The site addressed here, on a hydrogenase maturation protease from an Acidobacteriota bacterium, mixes hydrophobic side chains with acidic ones across helices and loops. A binder must cover the nonpolar surface while leaving the nearby carboxylates either solvated or paired. All structures and outcomes described here are computed predictions, not experimental measurements.

Target sequence: MNKSGLTQHDGKALLIGIGNEWRGDDGVGILAARMIREAMIESLTVIEQSGDGAQLMEAWQGAGKVIIIDAMQSGAAPGAFRLMNAGQSPLPANILKGSSHTFGLVEAIELSRALGTLPRELFVYGIEGKQFEIGSALSAEAVKAAETLVAEFQKNV

Starting binder, an 87-residue helical minibinder: SEKEKERLRMIKERAKVLAKHANRELREYAKEHGLEEVSEEDREKIKKKNKKAGKKVLNLMKRQNPGLFLDNGEDLELLYDLFDELF

Predicted structure:
Amino acid sequence: MNKSGLTQHDGKALLIGIGNEWRGDDGVGILAARMIREAMIESLTVIEQSGDGAQLMEAWQGAGKVIIIDAMQSGAAPGAFRLMNAGQSPLPANILKGSSHTFGLVEAIELSRALGTLPRELFVYGIEGKQFEIGSALSAEAVKAAETLVAEFQKNV
Amino acid sequence: SEKEKERLRMIKERAKVLAKHANRELREYAKEHGLEEVSEEDREKIKKKNKKAGKKVLNLMKRQNPGLFLDNGEDLELLYDLFDELF
């Protein structure tokens, strides 16, 4: 039986850009994912998600390595970014301005951990946003941070 | 109330996610072992594992949403009841 007919992430890292394009810098993870996809990096499978926890858990089911890009609101300078290793320890509380008050990224990670289904490697790149108002544009700082991150992924191909 | 509606919605959503995972786990276990039906003992192990995960997630929800959840075990009982209904 050929198991390749199931959704599997054979030997590739799964990169998930998370965000809401209608809320300014909350769209930065989506922008970064699109830019990385345009870079045609064969070691990555790239998808975009809203940050809904059920969808995230479904998306990373069976994946060995997952890379999340999400907006952050931590008090750092706009455009700063931070790499977090969720596979080794829980993410800091209230640092990721992920999904709404519903089921979000941090909870999905902890539920997957508790169920034993968390990918062995799960990294989160948080990009500090400047503006999050409905209808606002991505800030120059967020765009520059996404470009820097894409360049980093291209160097490691 | 609005708070009660939100609390119930959040608990129901997690029950659905847990049950979906538990039912998938059950099917995969049966397939991997060539079983038409999983034993009651193994089914109970899967149930307990998922309920334990559910308890941890409920505690996380309580920490992240001060004042939204009850402090008397009622939310855990509801989570388990809803999970049992779906599993």

The binder meets the target through its first two helices. Each trial changes the current lead, initially the starting binder, and is compared with it. Residues belong to the binder unless assigned to the target.

## Trial 1: Val17Leu + Gln64Glu

Val17Leu + Gln64Glu is predicted to diminish binding sharply. In helix 1, Val17 lies against target Met57 and Phe103; leucine keeps Phe103 but trades Met57 for Leu111. In helix 2, Glu64 grazes target Ala93 and Asn94 instead of Val106. Extra bulk or a new negative charge near an acidic surface could be responsible, and the pair is dropped.

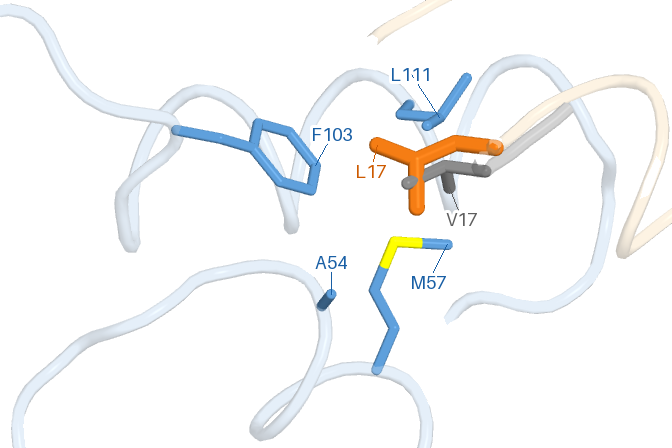
Val17Leu with target Ala54, Met57, Phe103 and Leu111, showing the old side chain in gray, the new one in orange and target residues in blue. Each close-up shows one of several predicted models, with close polar atoms joined by dashes; some don't hold up in repeat predictions, and the text doesn't count them.

## Trial 2: Ala53Val + Gln64Leu

With Ala53Val + Gln64Leu, predicted binding is much weaker, and the binder cannot be placed reliably. The methyl group of Ala53, in helix 2, sits against target Ala114 and Leu115, where a branched side chain may not fit. The accompanying change at position 64 leaves the cause open.

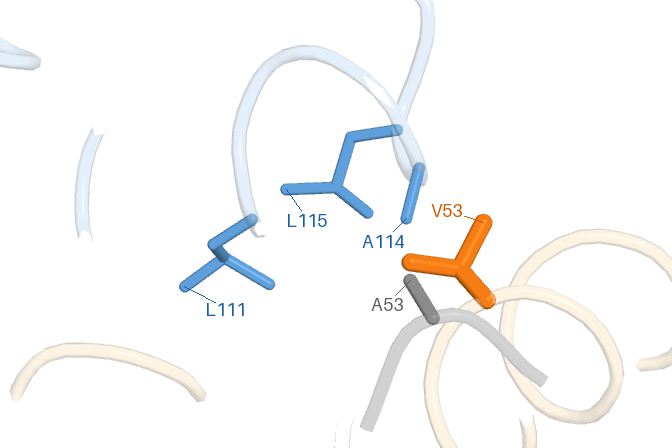
Ala53Val laid onto the earlier pose, with target Leu111, Ala114 and Leu115.

## Trial 3: Met10Lys

Met10Lys reduces predicted binding. Neither side chain touches the target consistently from this helix 1 position, so direct contacts do not explain the result. Elsewhere, Val57 and Leu60 lose contact with target Glu107, while Lys56 reaches target Ala114. Methionine stays.

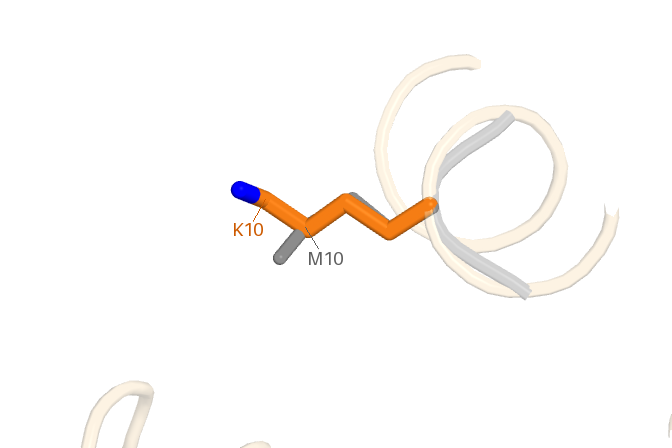
Met10Lys with the old binder laid onto the new pose and no target residue close enough to draw.

## Trial 4: Ala53Pro

Predicted binding is greatly reduced by Ala53Pro, and no dependable pose emerges. Proline lacks the amide hydrogen needed for helical hydrogen bonding, and its ring probably distorts helix 2 just where alanine fits against target Ala114 and Leu115.

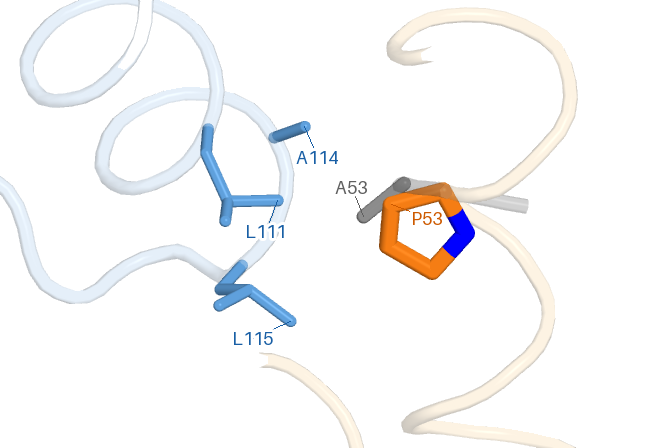
Ala53Pro with target Leu111, Ala114 and Leu115.

## Trial 5: Leu60His

Leu60His gives weaker predicted binding. From helix 2, leucine spans target Glu107 and Glu110, whereas histidine reaches only Glu110. Val57 also loses target Glu107, despite gains at Val17 and Lys56. An aliphatic side chain may cover the glutamates' methylene groups better than a polar ring does.

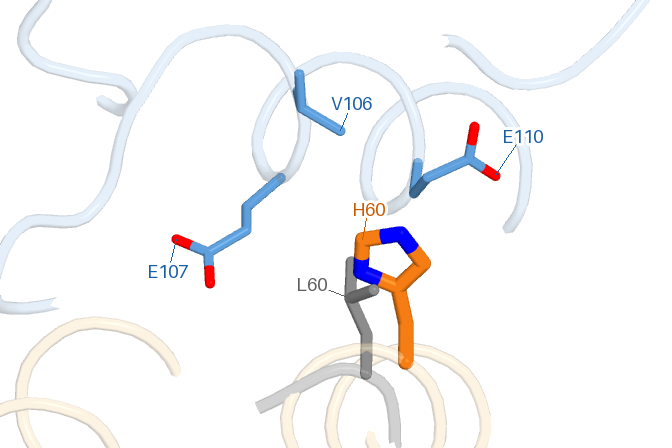
Leu60His with target Val106, Glu107 and Glu110.

## Trial 6: His21Ile + Val57Asn

For His21Ile + Val57Asn, predicted binding is far weaker and the pose becomes uncertain. In the current lead, His21 of helix 1 contacts target Leu115 and Thr117, and Val57 of helix 2 contacts target Glu107 and Leu111. Burying an amide against leucine is plausibly costly, but the two changes cannot be separated.

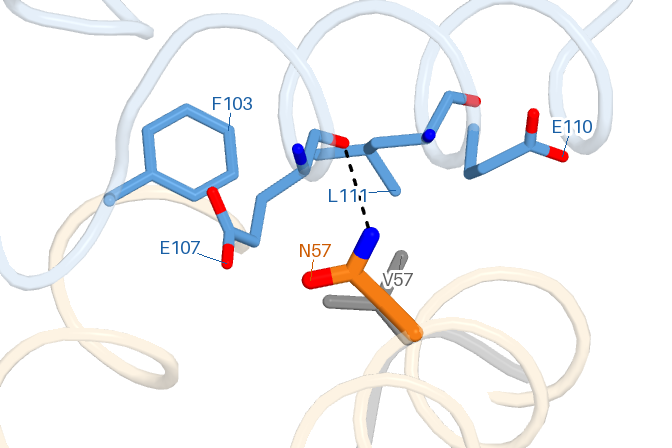
Val57Asn with target Phe103, Glu107, Glu110 and Leu111.

## Trial 7: Val57Arg

Val57Arg is predicted to diminish binding severely, leaving no trustworthy placement. Although target Glu107 could in principle pair with arginine, valine also rests against target Leu111. As with asparagine, the likely problem is a polar group in a space suited to a compact hydrophobic one.

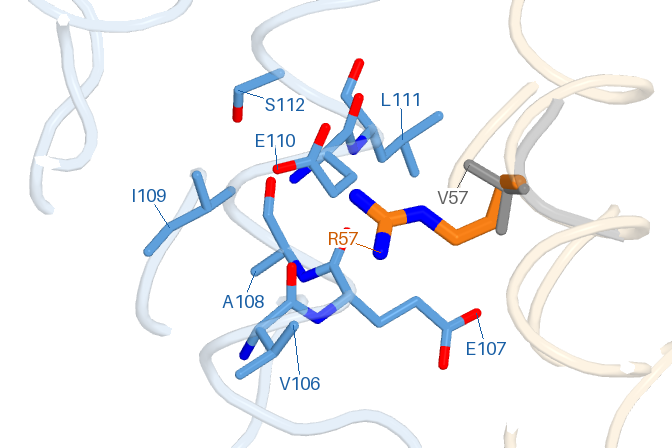
Val57Arg laid onto the earlier pose, with target residues Val106 through Ser112.

## Trial 8: Lys49Ala

Predicted binding falls steeply with Lys49Ala, and the complex is no longer modelled with confidence. Lys49, in helix 2, hydrogen-bonds to the backbone of target Leu115. Alanine has neither the reach nor the amino group to do so, suggesting that this bond helps position the binder.

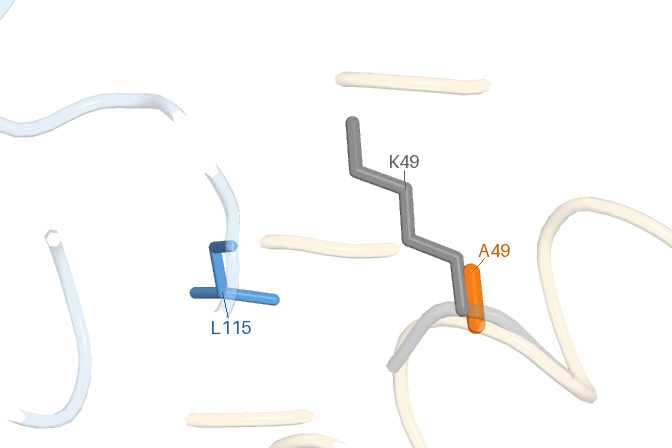
Lys49Ala with target Leu115.

## Trial 9: Glu6Arg

Glu6Arg weakens predicted binding. Neither residue makes a persistent target contact from early in helix 1. His21 loses target Thr117, and Val57 and Leu60 lose target Glu107, but the contacts do not reveal why. The starting binder remains the current lead.

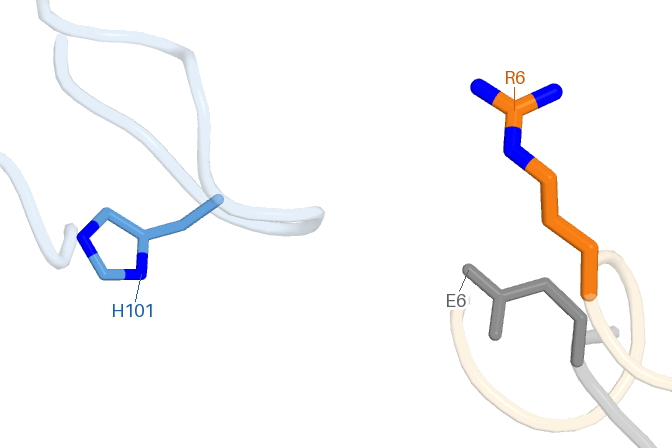
Glu6Arg with target His101.

## Trial 10: Arg9Glu + Asn50His

Arg9Glu + Asn50His is predicted to boost binding substantially. In helix 1, Arg9 only brushes target His101 and Thr102, and Glu9 has no stable contact. In helix 2, His50 rests on target Leu115, which asparagine scarcely reaches; the ring may offer a broader packing surface.

Met10 and Arg14 also engage target His101, and Leu18 meets target Leu111, while His21 loses contacts with target Leu115 and Thr117. Neither change can be credited alone, and both pass into the current lead.

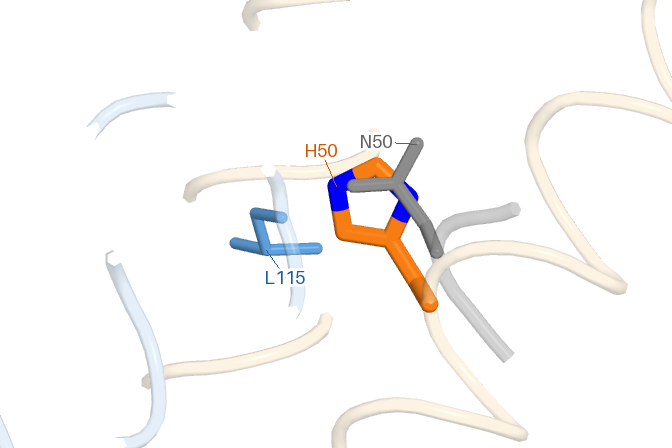
Asn50His with target Leu115.

## Trial 11: Glu6Met

With Glu6Met, predicted binding is essentially unchanged. Glu6 lies against target His101 in the current lead, and methionine does the same. This contact apparently does not depend on a carboxylate, and the change is not kept.

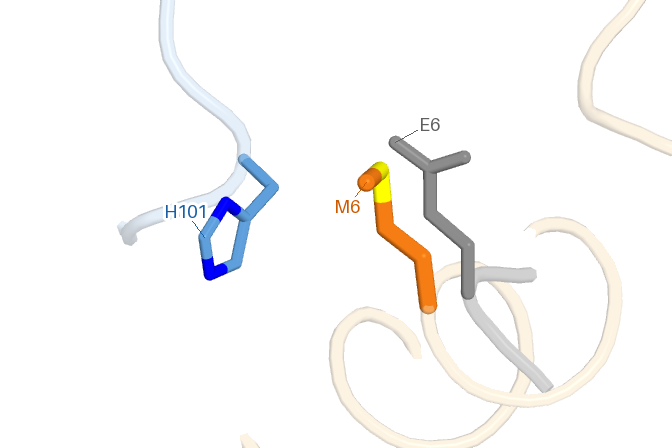
Glu6Met with target His101.

## Trial 12: Glu28Ser

Glu28Ser leaves predicted binding about the same. Serine gives up the glancing contact that Glu28 makes from helix 1 with target Gln61, and Glu13 loses a hydrogen bond to the backbone of target Phe103. Neither seems to matter much, and the current lead stands.

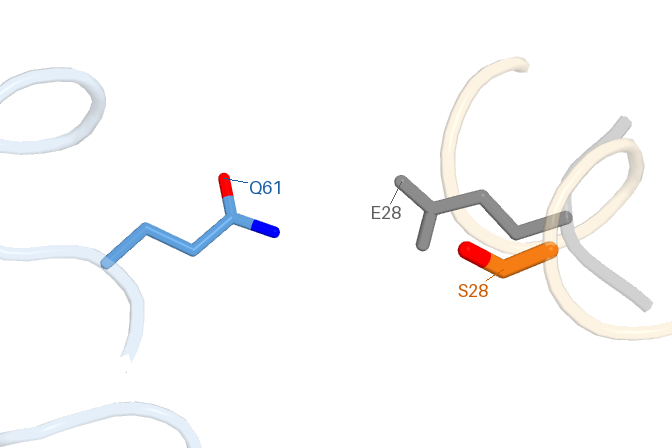
Glu28Ser with target Gln61.

## Trial 13: Gln64Arg + Tyr80Phe

Predicted binding is improved by Gln64Arg + Tyr80Phe. Gln64 merely skims target Val106 and Glu107. Arginine forms a salt bridge with Glu107, hydrogen-bonds to the backbone of target Ala93, and lies along Ala93 and Val106. Position 80, in helix 3, has no steady target contact before or after.

The pose shifts: Met10 and Met61 meet target Thr102, Val57 meets target Phe103, and Glu13 leaves Phe103. Arginine's length and charge offer a likely explanation, although its effect is not isolated. Both changes are carried forward.

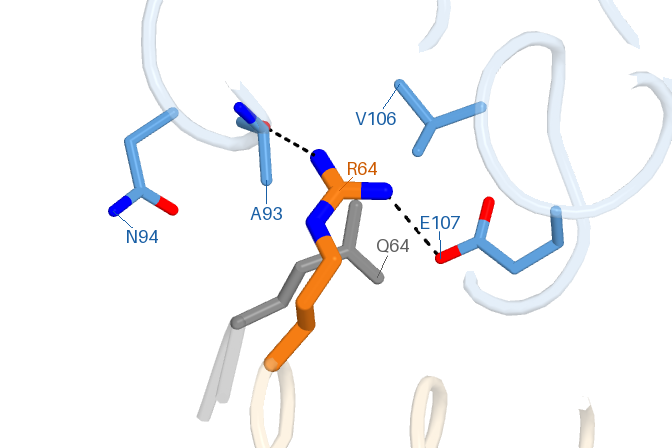
Gln64Arg with target Ala93, Asn94, Val106 and Glu107.

## Trial 14: His21Asn + Met61Gln

His21Asn + Met61Gln has little effect on predicted binding. Asn21 keeps histidine's contact with target Leu115 but loses target Met57. In helix 2, Gln61 replaces methionine's packing against target Thr102 and Phe103 with a hydrogen bond to the Thr102 backbone and a contact with target Glu107. Losses and gains may balance, and neither change is adopted.

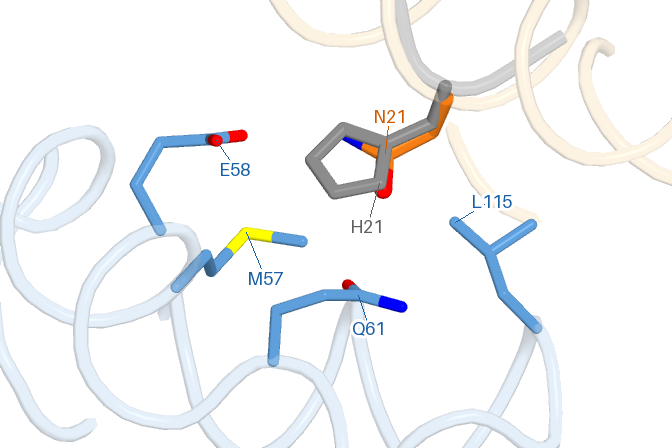
His21Asn with target Met57, Glu58, Gln61 and Leu115.

## Trial 15: Arg24Leu + Lys31Ala

Arg24Leu + Lys31Ala makes predicted binding much weaker. From helix 1, Arg24 forms a salt bridge with target Glu58 and a hydrogen bond with target Gln61; leucine retains only a faint touch on Gln61. Arg64 also loses its bond to target Ala93. Position 31 has no lasting contact in either form, making the loss of Arg24 the likelier cause.

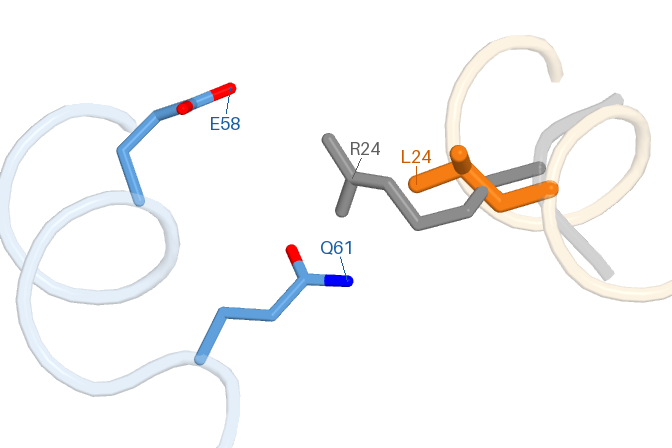
Arg24Leu with target Glu58 and Gln61.

## Trial 16: Arg24Val

Arg24Val is predicted to diminish binding greatly. Valine makes no sustained target contact, so the interactions with target Glu58 and Gln61 disappear. This single change supports the inference that position 24 needs a long, charged hydrogen-bond donor.

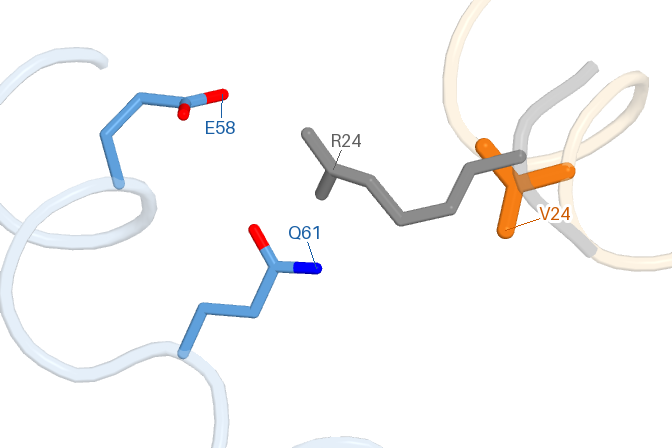
Arg24Val with target Glu58 and Gln61.

## Trial 17: Ala53Leu

With Ala53Leu, predicted binding is strongly reduced and the binder finds no well-defined position. Leucine favors helices, so backbone disruption is unlikely. Together with valine and proline, it suggests that the space against target Ala114 and Leu115 admits little more than a methyl group.

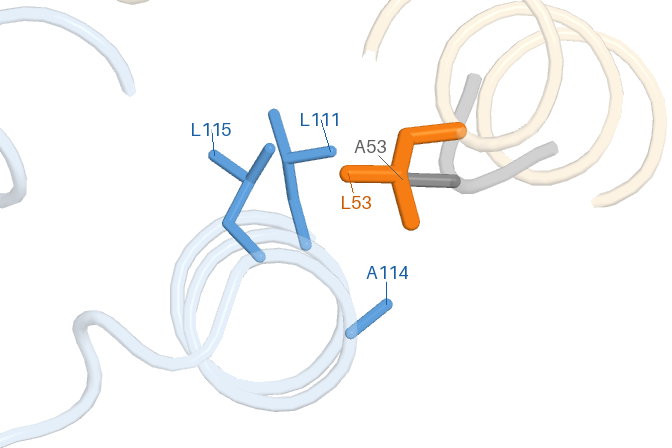
Ala53Leu with target Leu111, Ala114 and Leu115.

## Trial 18: Arg14Leu

Predicted binding is stronger with Arg14Leu. In the current lead, Arg14 of helix 1 only lies against target Phe103, without its original salt bridge to target Glu107. Leucine keeps the aromatic contact, probably at a lower cost in desolvation. Glu13 and Val17 now also meet Phe103, while Val57 and Met61 withdraw from it. The change is kept, although Glu13 comes close to the like-charged target Asp52.

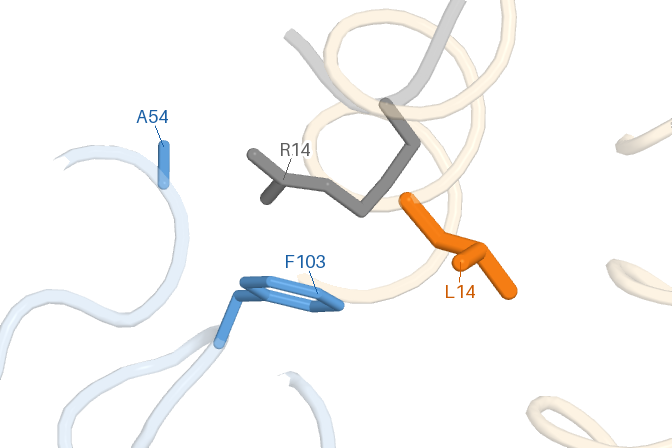
Arg14Leu with target Ala54 and Phe103.

## The final design

The best design overall carries Arg9Glu + Arg14Leu + Asn50His + Gln64Arg + Tyr80Phe. Its predicted binding is much stronger than that of the starting binder, and its interface is modelled with confidence.

Final sequence: SEKEKERLEMIKELAKVLAKHANRELREYAKEHGLEEVSEEDREKIKKKHKKAGKKVLNLMKRRNPGLFLDNGEDLELLFDLFDELF

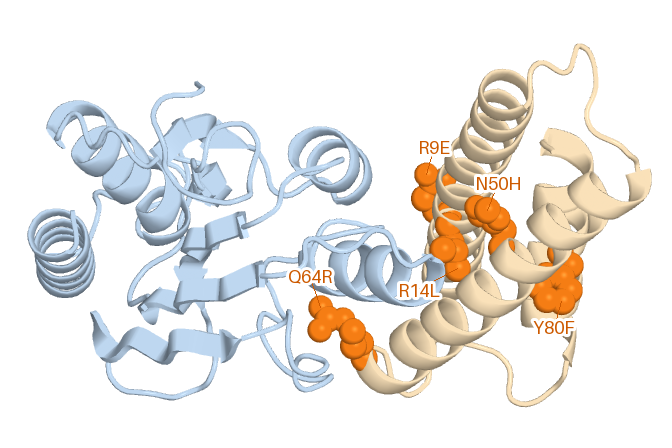
The final complex, with the target in pale blue, the binder in pale orange and side chains that differ from the start as orange spheres.

## What the target wants from a binder

The predictions favor a close nonpolar fit: Leu14 and Val17 against target Phe103, Leu18 and Val57 against target Leu111, Ala53 against target Ala114 and Leu115, and Leu60 across target Val106, Glu107 and Glu110. His50 adds cover over target Leu115, though it is tested only in a pair.

Around this core, they favor long basic side chains with defined partners. Arg24 engages target Glu58 and Gln61, and Lys49 binds the backbone of target Leu115. Arg64, also tested only in a pair, links target Glu107 with the backbone of target Ala93 and Ile95.

The predictions argue against anything larger than alanine at 53, polar replacements at 57 or 60, and nonpolar ones at 24 or 49. Positive charge is no general remedy for this acidic site: it is disfavored at 6, 10 and 57, and leucine is preferred at 14, where arginine has lost its salt bridge.